The surface that this antibody Fv covered on its target, a cupin domain-containing protein from Kribbella, centred on two strands and the acidic, proline-containing loop between them. Beside them lay a second loop bearing a tyrosine.

Target sequence: MTNEPIDLRAVLATFDDLWNPRIAARINDYDIRVTHVKGSYIWHVHDSTDELFLTLDGDFNIAVRDPDERVISLPAGSLFVVPKGIYHRPFSDGGAQILVMDPANTPTTGDTHDPLPDHIQTHTGIEL

Starting design: VH: QVQLLQSGAELVRPGASVTLSCKASGYNFGTFFMHWVKQTPVRGLDWIGAFLPDNSNIASNQKVKGRAILTADKSSSTAYMELRSLTSEDSAVYYCTRLTLFDNENVWGTGTTVTVSS VL: DVLMTQTPLSLPVSLGGQASISCRSSQSLLDSNGDTYLEWYLQKPGQSPKLLIYKVSNRASGVPDRFSGSGSGTDFTLKISRVETEDLGVYYCFQRSYRHKTFGGGTKLEIK

The two are predicted to dock like this:
Amino acid sequence: MTNEPIDLRAVLATFDDLWNPRIAARINDYDIRVTHVKGSYIWHVHDSTDELFLTLDGDFNIAVRDPDERVISLPAGSLFVVPKGIYHRPFSDGGAQILVMDPANTPTTGDTHDPLPDHIQTHTGIEL
Amino acid sequence: QVQLLQSGAELVRPGASVTLSCKASGYNFGTFFMHWVKQTPVRGLDWIGAFLPDNSNIASNQKVKGRAILTADKSSSTAYMELRSLTSEDSAVYYCTRLTLFDNENVWGTGTTVTVSS
Amino acid sequence: DVLMTQTPLSLPVSLGGQASISCRSSQSLLDSNGDTYLEWYLQKPGQSPKLLIYKVSNRASGVPDRFSGSGSGTDFTLKISRVETEDLGVYYCFQRSYRHKTFGGGTKLEIK
Repeated sequence: MTNEPIDLRAVLATFDDLWNPRIAARINDYDIRVTHVKGSYIWHVHDSTDELFLTLDGDFNIAVRDPDERVISLPAGSLFVVPKGIYHRPFSDGGAQILVMDPANTPTTGDTHDPLPDHIQTHTGIEL
Repeated sequence: QVQLLQSGAELVRPGASVTLSCKASGYNFGTFFMHWVKQTPVRGLDWIGAFLPDNSNIASNQKVKGRAILTADKSSSTAYMELRSLTSEDSAVYYCTRLTLFDNENVWGTGTTVTVSS
Repeated sequence: DVLMTQTPLSLPVSLGGQASISCRSSQSLLDSNGDTYLEWYLQKPGQSPKLLIYKVSNRASGVPDRFSGSGSGTDFTLKISRVETEDLGVYYCFQRSYRHKTFGGGTKLEIK
């Protein structure tokens, strides 16, 4: 069995929906998820897990409350780890492609979140 | 409209404890830090700390660690600060405030005067 | 802790005149994202503090354009043109670029 590199651009090219990450790879008990994003996600929190964001392409930002509200700007090639227990809201006015790393089975909407708008559904990442 | 209504004035003796309350309305209380600020004529405004009701996250001034205990009751949308082992240096007006960048205005409570006298 | 030093402590001005208040921080308030969370508050007698300026130079809602903030790094200034009686009170600078928040010592604006 050969273990081939995963082309994340090719994975992202197989789907067009927003805020619906696909599980591109697994490492230990973590998922490596990729997704298209545009506009604002919801304010949410993971009480027991950190969450890594990496911008693959485009304009990506994370609003956080810790304890003040501020924006973390993540230009392409940048990463940021949101510590557990920190409310955050990912957003991209112009659109972006991002990588997110969470423990497997981590809900996309966190443990606590704002009311879900129609276009956002909770899941634990989509298998390829 | 966001409002922060603080409890009334307190007259307490040295060595005692006091608990100040801050009742919030008009926003999702659980998802914002509530901040506390002390004010005296000599030192002016002095940040004490902040508490996040949903998961009990706390940020605090190291000078008051262990003496100022921040808590909240989500069911009543009320934040609390307990001040322990009071001295005359704790005589002040204490404010609660919700500090935010992105939506509504920063909102300050009405203030609670604490007088510590023998 | 970031020390915030305001000058002057007391600032007498004439009505219609101009006021300038300085705030200096002991450490740069520029964060890794290029943001500077420096605010100015006015506290009128018997009232709670009220936000005037956020992120150095942005006026809060309802704040007249005679208030302006400027500065960068460690040095910041609040200017008030055409001072009016409702501008009287104590002005505070406030930094929230760091987790431990700190206020300046205050500047009392008063009429000559």

All structures and outcomes here were computed with a structural model, and none was checked by experiment. Binder residues carry H: for the heavy chain or L: for the light chain, and target residues have no prefix. Numbering runs sequentially along each chain and follows no antibody scheme.

At the start, CDR-H1 and CDR-H2 lay against R65, P67, G85 and Y87, while CDR-H3 met E69. CDR-L1 ran along R70 to I72, and basic residues in CDR-L3 paired with D66 and D68. Each trial mutated the best design so far, called the template, and was compared with it.

## Trial 1: H:L52Y/H:D54P

In CDR-H2, H:L52 and H:D54 both rested against Y87, and the aspartate also hydrogen-bonded to it. Changing them to tyrosine and proline greatly reduced predicted binding, and the model found no reliable placement for the antibody. A larger ring may have crowded Y87, or proline may have distorted the loop.

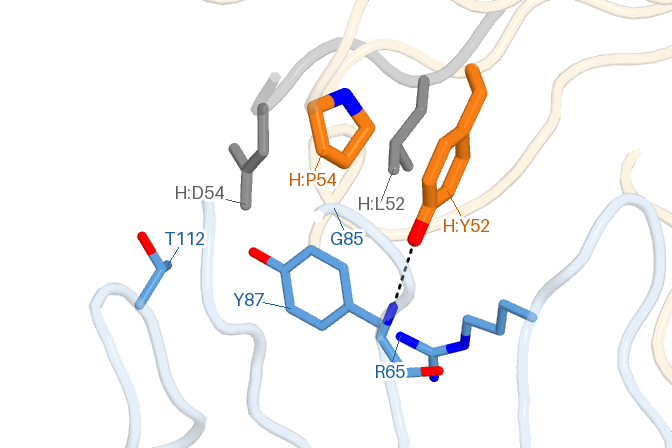
H:L52Y/H:D54P near R65, G85, Y87 and T112, with old side chains in gray, new ones in orange and target residues in blue. These views use one predicted model apiece and draw its polar contacts as dashes; a bond that most other predictions lack is treated as absent in the text.

## Trial 2: H:T31I/H:L101I

H:T31 touched Y87 and made a backbone hydrogen bond to R65, while H:L101 lay against E69 and bonded to it through its own backbone. With isoleucine at both positions, predicted affinity decreased sharply. The complex was too uncertain to show which mutation was responsible.

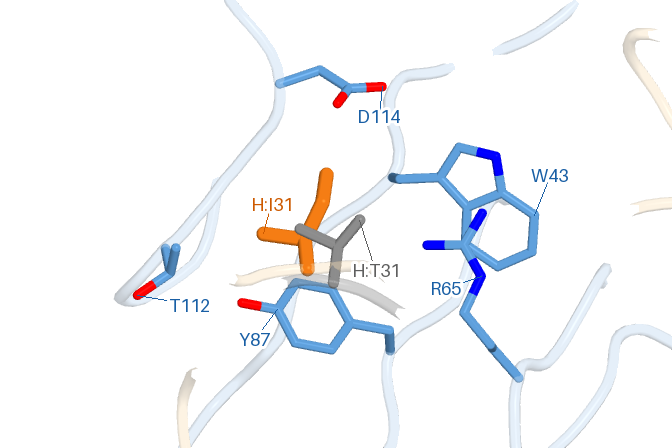
H:T31I with target residues W43, R65, Y87, T112 and D114.

## Trial 3: H:L101V

The same CDR-H3 leucine, beside E69, was next shortened to valine. Predicted binding improved, and the variant became the template. Valine only grazed E69, but L:R96 gained a hydrogen bond to the E69 backbone. The benefit may have been indirect, with a shorter side chain letting the target settle toward CDR-L3.

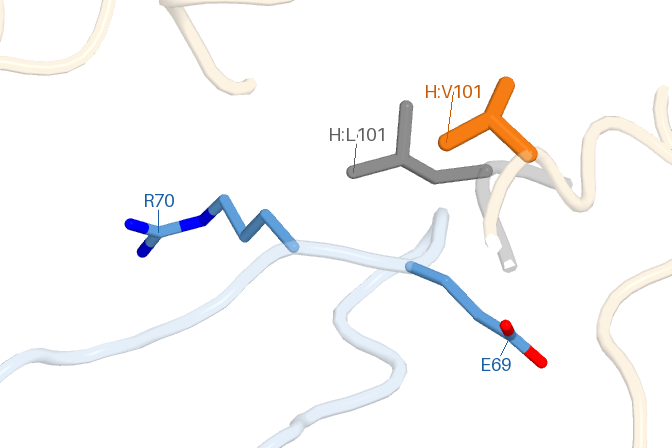
H:L101V beside target residues E69 and R70.

## Trial 4: H:F33W/L:N33S

In the template, H:F33 lay against R65 and P67, and L:N33 touched I72. Substituting tryptophan and serine increased predicted affinity, and both mutations were kept.

H:W33 spread across R65, D66 and P67 and hydrogen-bonded to the R65 backbone. Tryptophan offers a broader face than phenylalanine, along with a ring NH that can donate such a bond. The small L:S33 fitted against I72 and S73 and bonded to the backbone of V71 and S73. Either change could have supplied the gain.

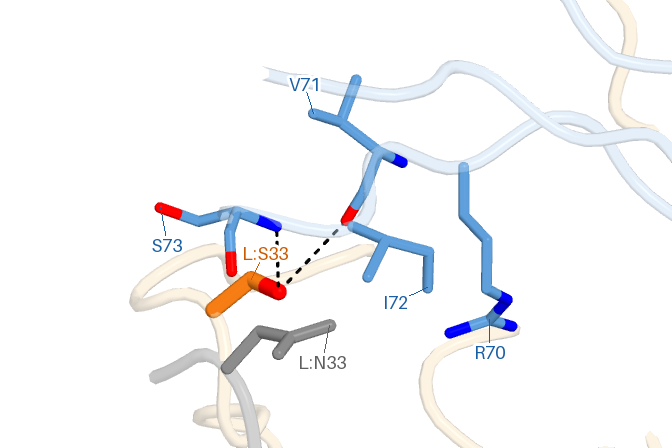
L:N33S along the target strand from R70 to S73.

## Trial 5: H:T31E/H:N57K/H:F102Y/L:D35N

H:T31 contacted R65 and Y87, and H:N57 hydrogen-bonded to the G85 backbone. H:F102 lay among W43, A63, E69, R70 and V71, with a backbone bond to E69, while L:D35 hardly reached V71. Together the four mutations improved predicted binding and entered the template.

L:N35 now bonded to the V71 backbone, plausibly because an amide can donate a hydrogen bond where a carboxylate cannot. H:K57 stretched along G85 and I86 to bond with the K84 backbone. H:E31 retained the threonine's contacts but brought its negative charge near D114. H:Y102 only brushed E69, and packing by H:A50 and H:V101 was lost. The new backbone bonds may have outweighed these costs, though no mutation could be credited alone.

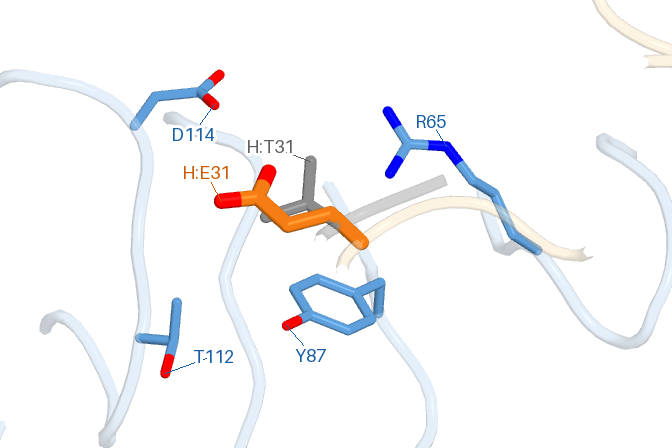
H:T31E among target residues R65, Y87, T112 and D114.

## Trial 6: H:A59K

H:A59, whose methyl group sat against P67, was replaced by lysine. Predicted affinity decreased, so alanine stayed. The lysine still touched P67 and formed a salt bridge with D66, but L:R99 lost its own bridge to that aspartate. The mutation apparently just exchanged partners for D66, perhaps at the cost of crowding positive charges together.

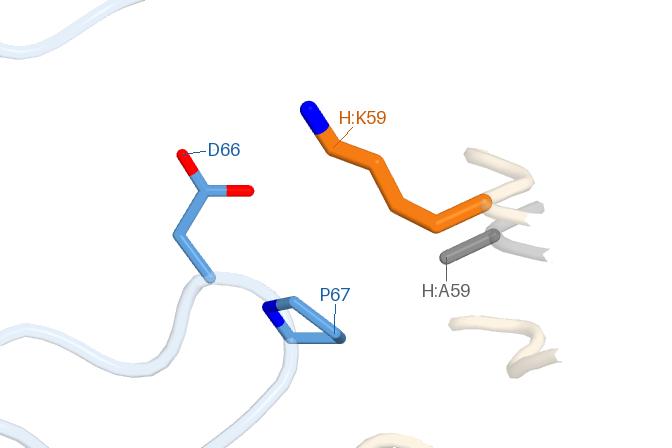
H:A59K next to target residues D66 and P67.

## Trial 7: H:A50S/H:D54L/H:T100E/L:R96K

H:A50 was in marginal contact with P67, H:D54 bonded to Y87, and H:T100 touched D68. L:R96 held a salt bridge to D68 and a hydrogen bond to the E69 backbone. Predicted binding was strongly reduced, with no dependable arrangement of the complex. Glutamate near the acidic D68 and E69 may have been repelled, and lysine may not have matched arginine's reach, but the other mutations could also have contributed.

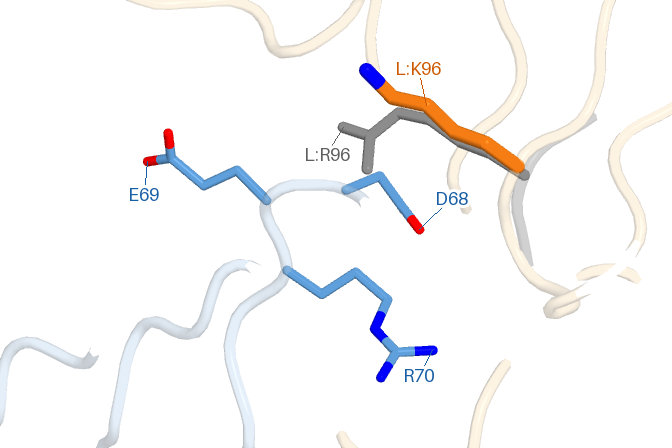
L:R96K near D68, E69 and R70, with the variant laid onto the template's pose.

## Trial 8: H:F32Y/H:T100F/L:S33T/L:Y37F

H:F32 leaned on R65 and H:T100 on D68. In CDR-L1, L:S33 bonded to the S73 backbone, while L:Y37 lay against R70 and bonded to the V71 backbone. The combination brought a large decrease in predicted affinity.

H:Y32 added a hydrogen bond to R65, and H:F100 made a backbone bond with E69. However, L:T33 had no stable contact, L:F37 lacked the hydroxyl to bond with V71, and L:N35 let go of V71 too. H:H35 also lost its bond to the P67 backbone. The loosening of CDR-L1 from the strand seemed the likeliest cause.

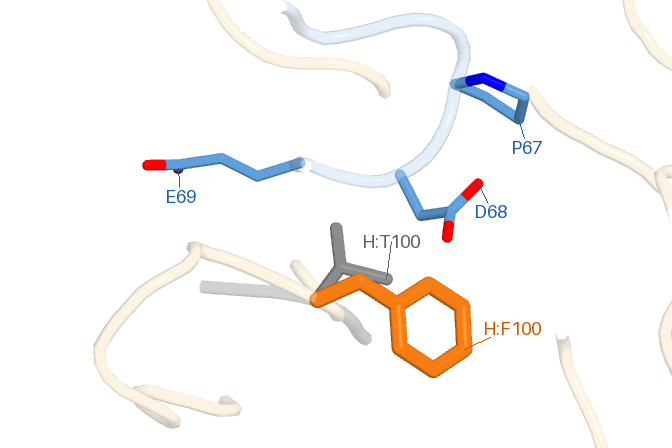
H:T100F with target residues P67, D68 and E69.

## Trial 9: L:Y37R

This time L:Y37, the partner of R70 and the V71 backbone, was changed alone, to arginine. Predicted binding was reduced by a wide margin, and the model could not settle on a binding mode. A positive charge beside R70 was probably a poor substitute for a neutral ring that could lie along it while bonding to the strand.

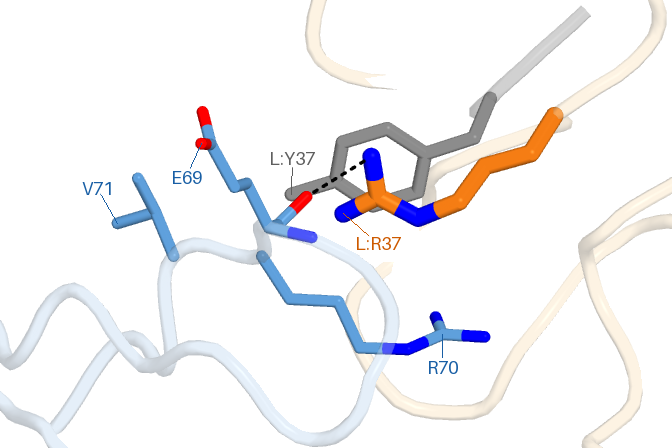
L:Y37R with target residues E69, R70 and V71.

## Trial 10: H:A50L

H:A50 only just reached P67, and leucine put a much larger hydrophobic group in its place. Predicted affinity decreased steeply. The antibody adopted a different pose, in which the leucine made glancing contact with D68. There was probably no room for it in the original arrangement, so a light contact need not mean a cavity waiting to be filled.

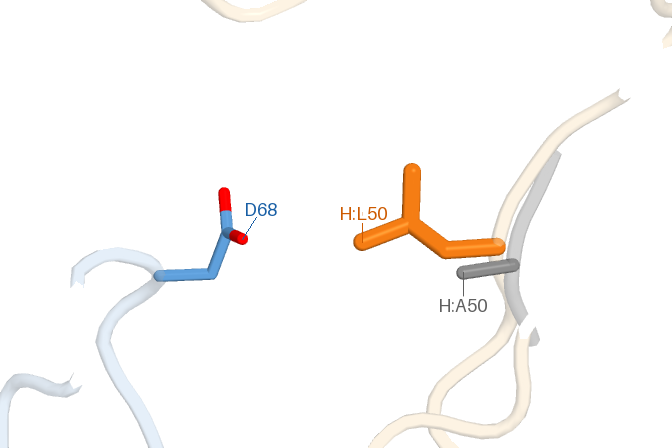
H:A50L near D68, with the old binder laid onto the new pose.

## Trial 11: H:F32L/H:W33Y/H:D54L/H:N55G

H:F32 touched R65, H:W33 spanned R65 to P67, and H:D54 and H:N55 hydrogen-bonded to Y87 and the G85 backbone, respectively. Replacing all four greatly reduced predicted binding and left no trustworthy structure. The set removed aromatic surface from CDR-H1 and polar groups from CDR-H2, and either loss might have mattered.

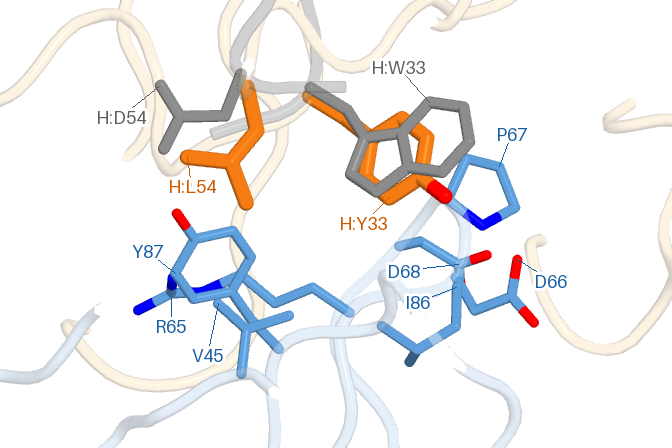
H:W33Y/H:D54L near V45, R65 to D68, I86 and Y87, with the variant superimposed on the template's pose.

## Trial 12: H:L52S/H:I58T

H:L52 rested on Y87, whereas H:I58 had no lasting contact with the target. With small polar residues at both sites, predicted binding was essentially unchanged, and the template was retained.

Neither new residue engaged the target. H:D54 lost its hydrogen bond to Y87, while H:E31 traded its backbone bond to R65 for a salt bridge. The leucine's contact thus appeared dispensable, perhaps because its neighbours adjusted.

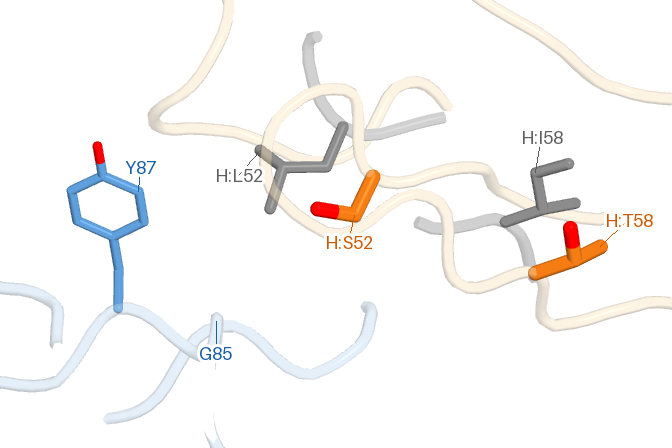
H:L52S/H:I58T with target residues G85 and Y87.

## Trial 13: H:F32L/H:K57L/L:R99P/L:K101N

H:F32 contacted R65, and H:K57 ran along K84 to I86. In CDR-L3, L:R99 formed a salt bridge with D66, while L:K101 touched P67 and paired with D68. Predicted affinity decreased markedly, and the antibody's position became uncertain. Removing positive charges opposite the acidic loop was a plausible cause, though inseparable from the new proline and the heavy-chain changes.

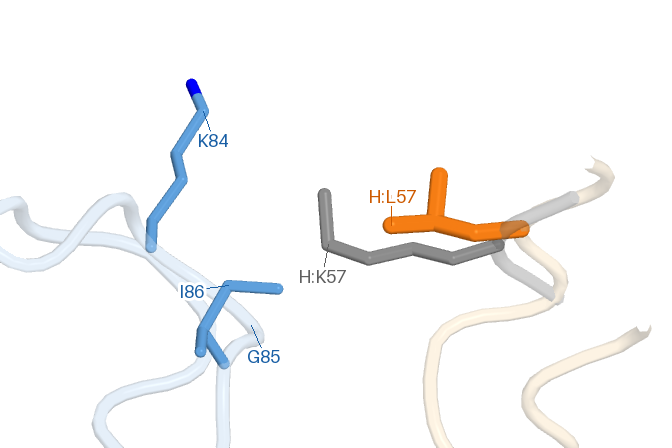
H:K57L near K84, G85 and I86, with the variant placed in the template's pose.

## Trial 14: H:E31V/H:W33Y/L:S33N/L:K101L

H:E31 contacted R65 and Y87, H:W33 covered R65 to P67, L:S33 met I72 and S73, and L:K101 paired with D68. These mutations left predicted binding much reduced.

H:V31 preserved the contacts with R65 and Y87, and L:N33 still bonded to the S73 backbone. In contrast, H:Y33 reached only P67, and L:L101 scarcely met D68. H:H35 and H:K57 also lost hydrogen bonds to the target backbone. The missing tryptophan and salt bridge were the likeliest explanations, since both had held the central loop.

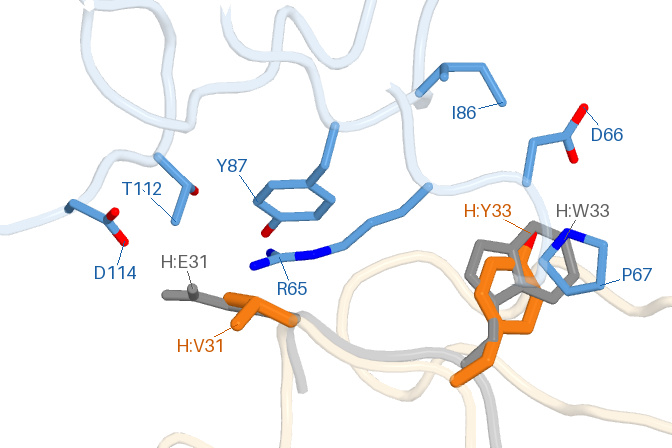
H:E31V/H:W33Y with target residues R65 to P67, I86, Y87, T112 and D114.

## Trial 15: H:F32Y

H:F32, which lay against R65, received a hydroxyl group with no accompanying mutation. Predicted affinity stayed about the same, and the template kept phenylalanine. Tyrosine preserved the packing and added a hydrogen bond to R65, which may have been worth little more than the bonds to water it replaced. This suggested that the loss in trial 8 involved the other mutations.

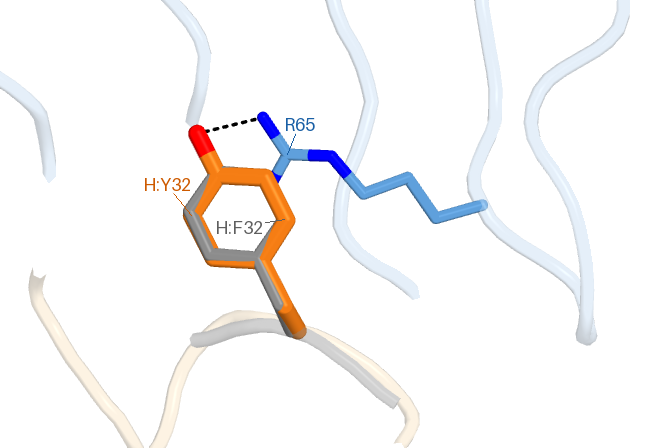
H:F32Y beside target residue R65.

## Trial 16: H:E31R/H:L52P/L:R96G/L:R99K

H:E31 bonded to R65 and sat near D114, and both it and H:L52 touched Y87. L:R96 and L:R99 formed salt bridges with D68 and D66. Predicted binding was severely reduced, and no credible complex emerged. Although H:R31 might have suited D114, glycine removed the side chain that held D68 and E69, and proline could have reshaped CDR-H2. Their separate effects remained unknown.

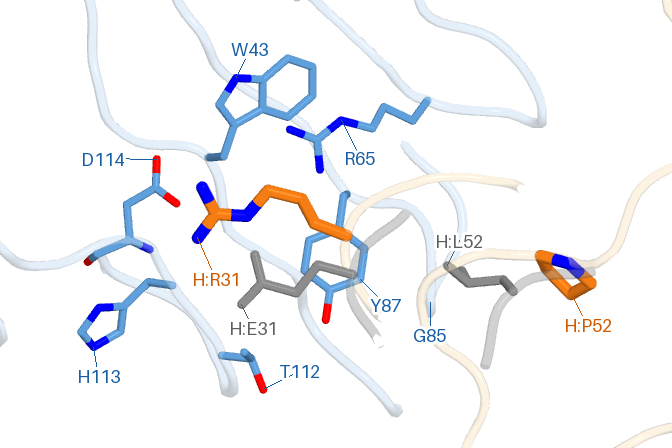
H:E31R/H:L52P near W43, R65, G85, Y87 and T112 to D114, with the variant overlaid on the template's pose.

## Trial 17: H:D54H/L:A60D

H:D54 touched and hydrogen-bonded to Y87, while L:A60 in CDR-L2 made no consistent target contact. Predicted affinity increased, and both mutations were carried forward.

H:H54 maintained the interactions with Y87, extended its packing to V45, D47 and T112, and hydrogen-bonded to D47. A ring able to donate a hydrogen bond probably suited this acidic neighbour better than another carboxylate did. L:D60 stayed off the target, making histidine the likelier contributor, though it was not tested alone. The gain came despite the loss of the H:K57 bond to K84 and the L:R99 bridge to D66.

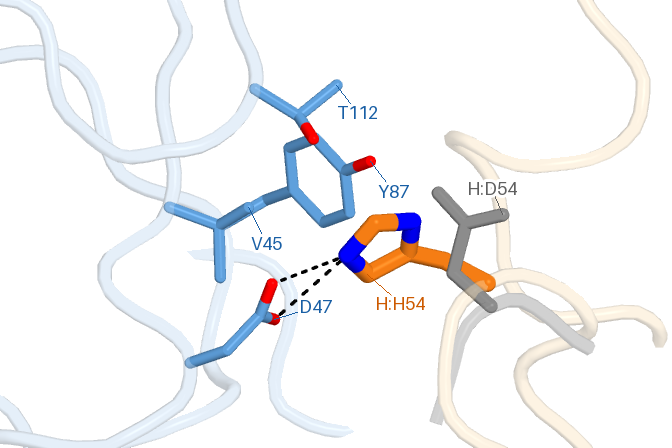
H:D54H among target residues V45, D47, Y87 and T112.

## The final design and what the predictions favored

The best design came from trial 17, with predicted binding greatly improved over the start and a confidently modelled interface. It carried H:T31E/H:F33W/H:D54H/H:N57K/H:L101V/H:F102Y and L:N33S/L:D35N/L:A60D.

Final design: VH: QVQLLQSGAELVRPGASVTLSCKASGYNFGEFWMHWVKQTPVRGLDWIGAFLPHNSKIASNQKVKGRAILTADKSSSTAYMELRSLTSEDSAVYYCTRLTVYDNENVWGTGTTVTVSS VL: DVLMTQTPLSLPVSLGGQASISCRSSQSLLDSSGNTYLEWYLQKPGQSPKLLIYKVSNRDSGVPDRFSGSGSGTDFTLKISRVETEDLGVYYCFQRSYRHKTFGGGTKLEIK

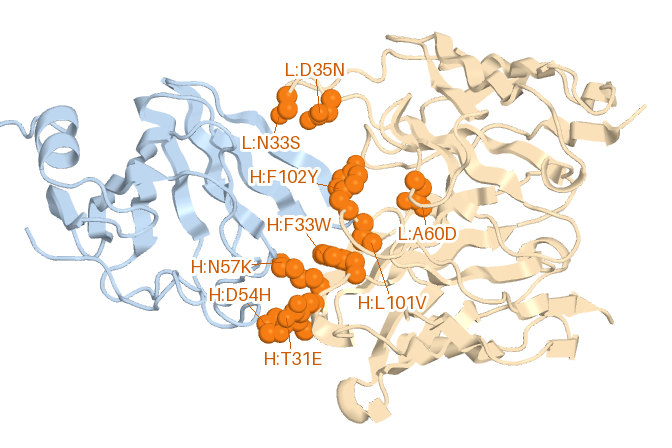
The whole final complex, with the target in pale blue, the binder in pale orange and side chains that differ from the start as orange spheres.

The predictions favored enclosing R65 to E69 with aromatic and basic side chains. Tryptophan at H:33 covered R65 and P67, H:H35 bonded to the P67 backbone, and either phenylalanine or tyrosine served at H:32. L:R96 and L:K101 supplied positive charge for D68, whereas a salt bridge to D66 appeared optional. Nearby, small residues fared best, with alanine at H:50 and H:59 and valine at H:101.

On the flanks, the favored designs combined packing with hydrogen bonds. L:S33, L:N35 and L:Y37 offered neutral polar groups to the backbone at V71 and S73. On the other side, H:H54 joined D47 and Y87, H:N55 bonded to the G85 backbone, and H:K57 lay along G85 and I86. Most of these preferences rested on grouped mutations and modelled contacts.

The clearest things to avoid, each tested alone, were leucine at H:50, lysine at H:59 and arginine at L:37. Grouped mutations also argued against prolines in the contacting loops and against stripping CDR-L3 of its positive charge. Overall, the predictions favored adding contacts at the edges while preserving the hold on P67, D68 and the adjoining strand.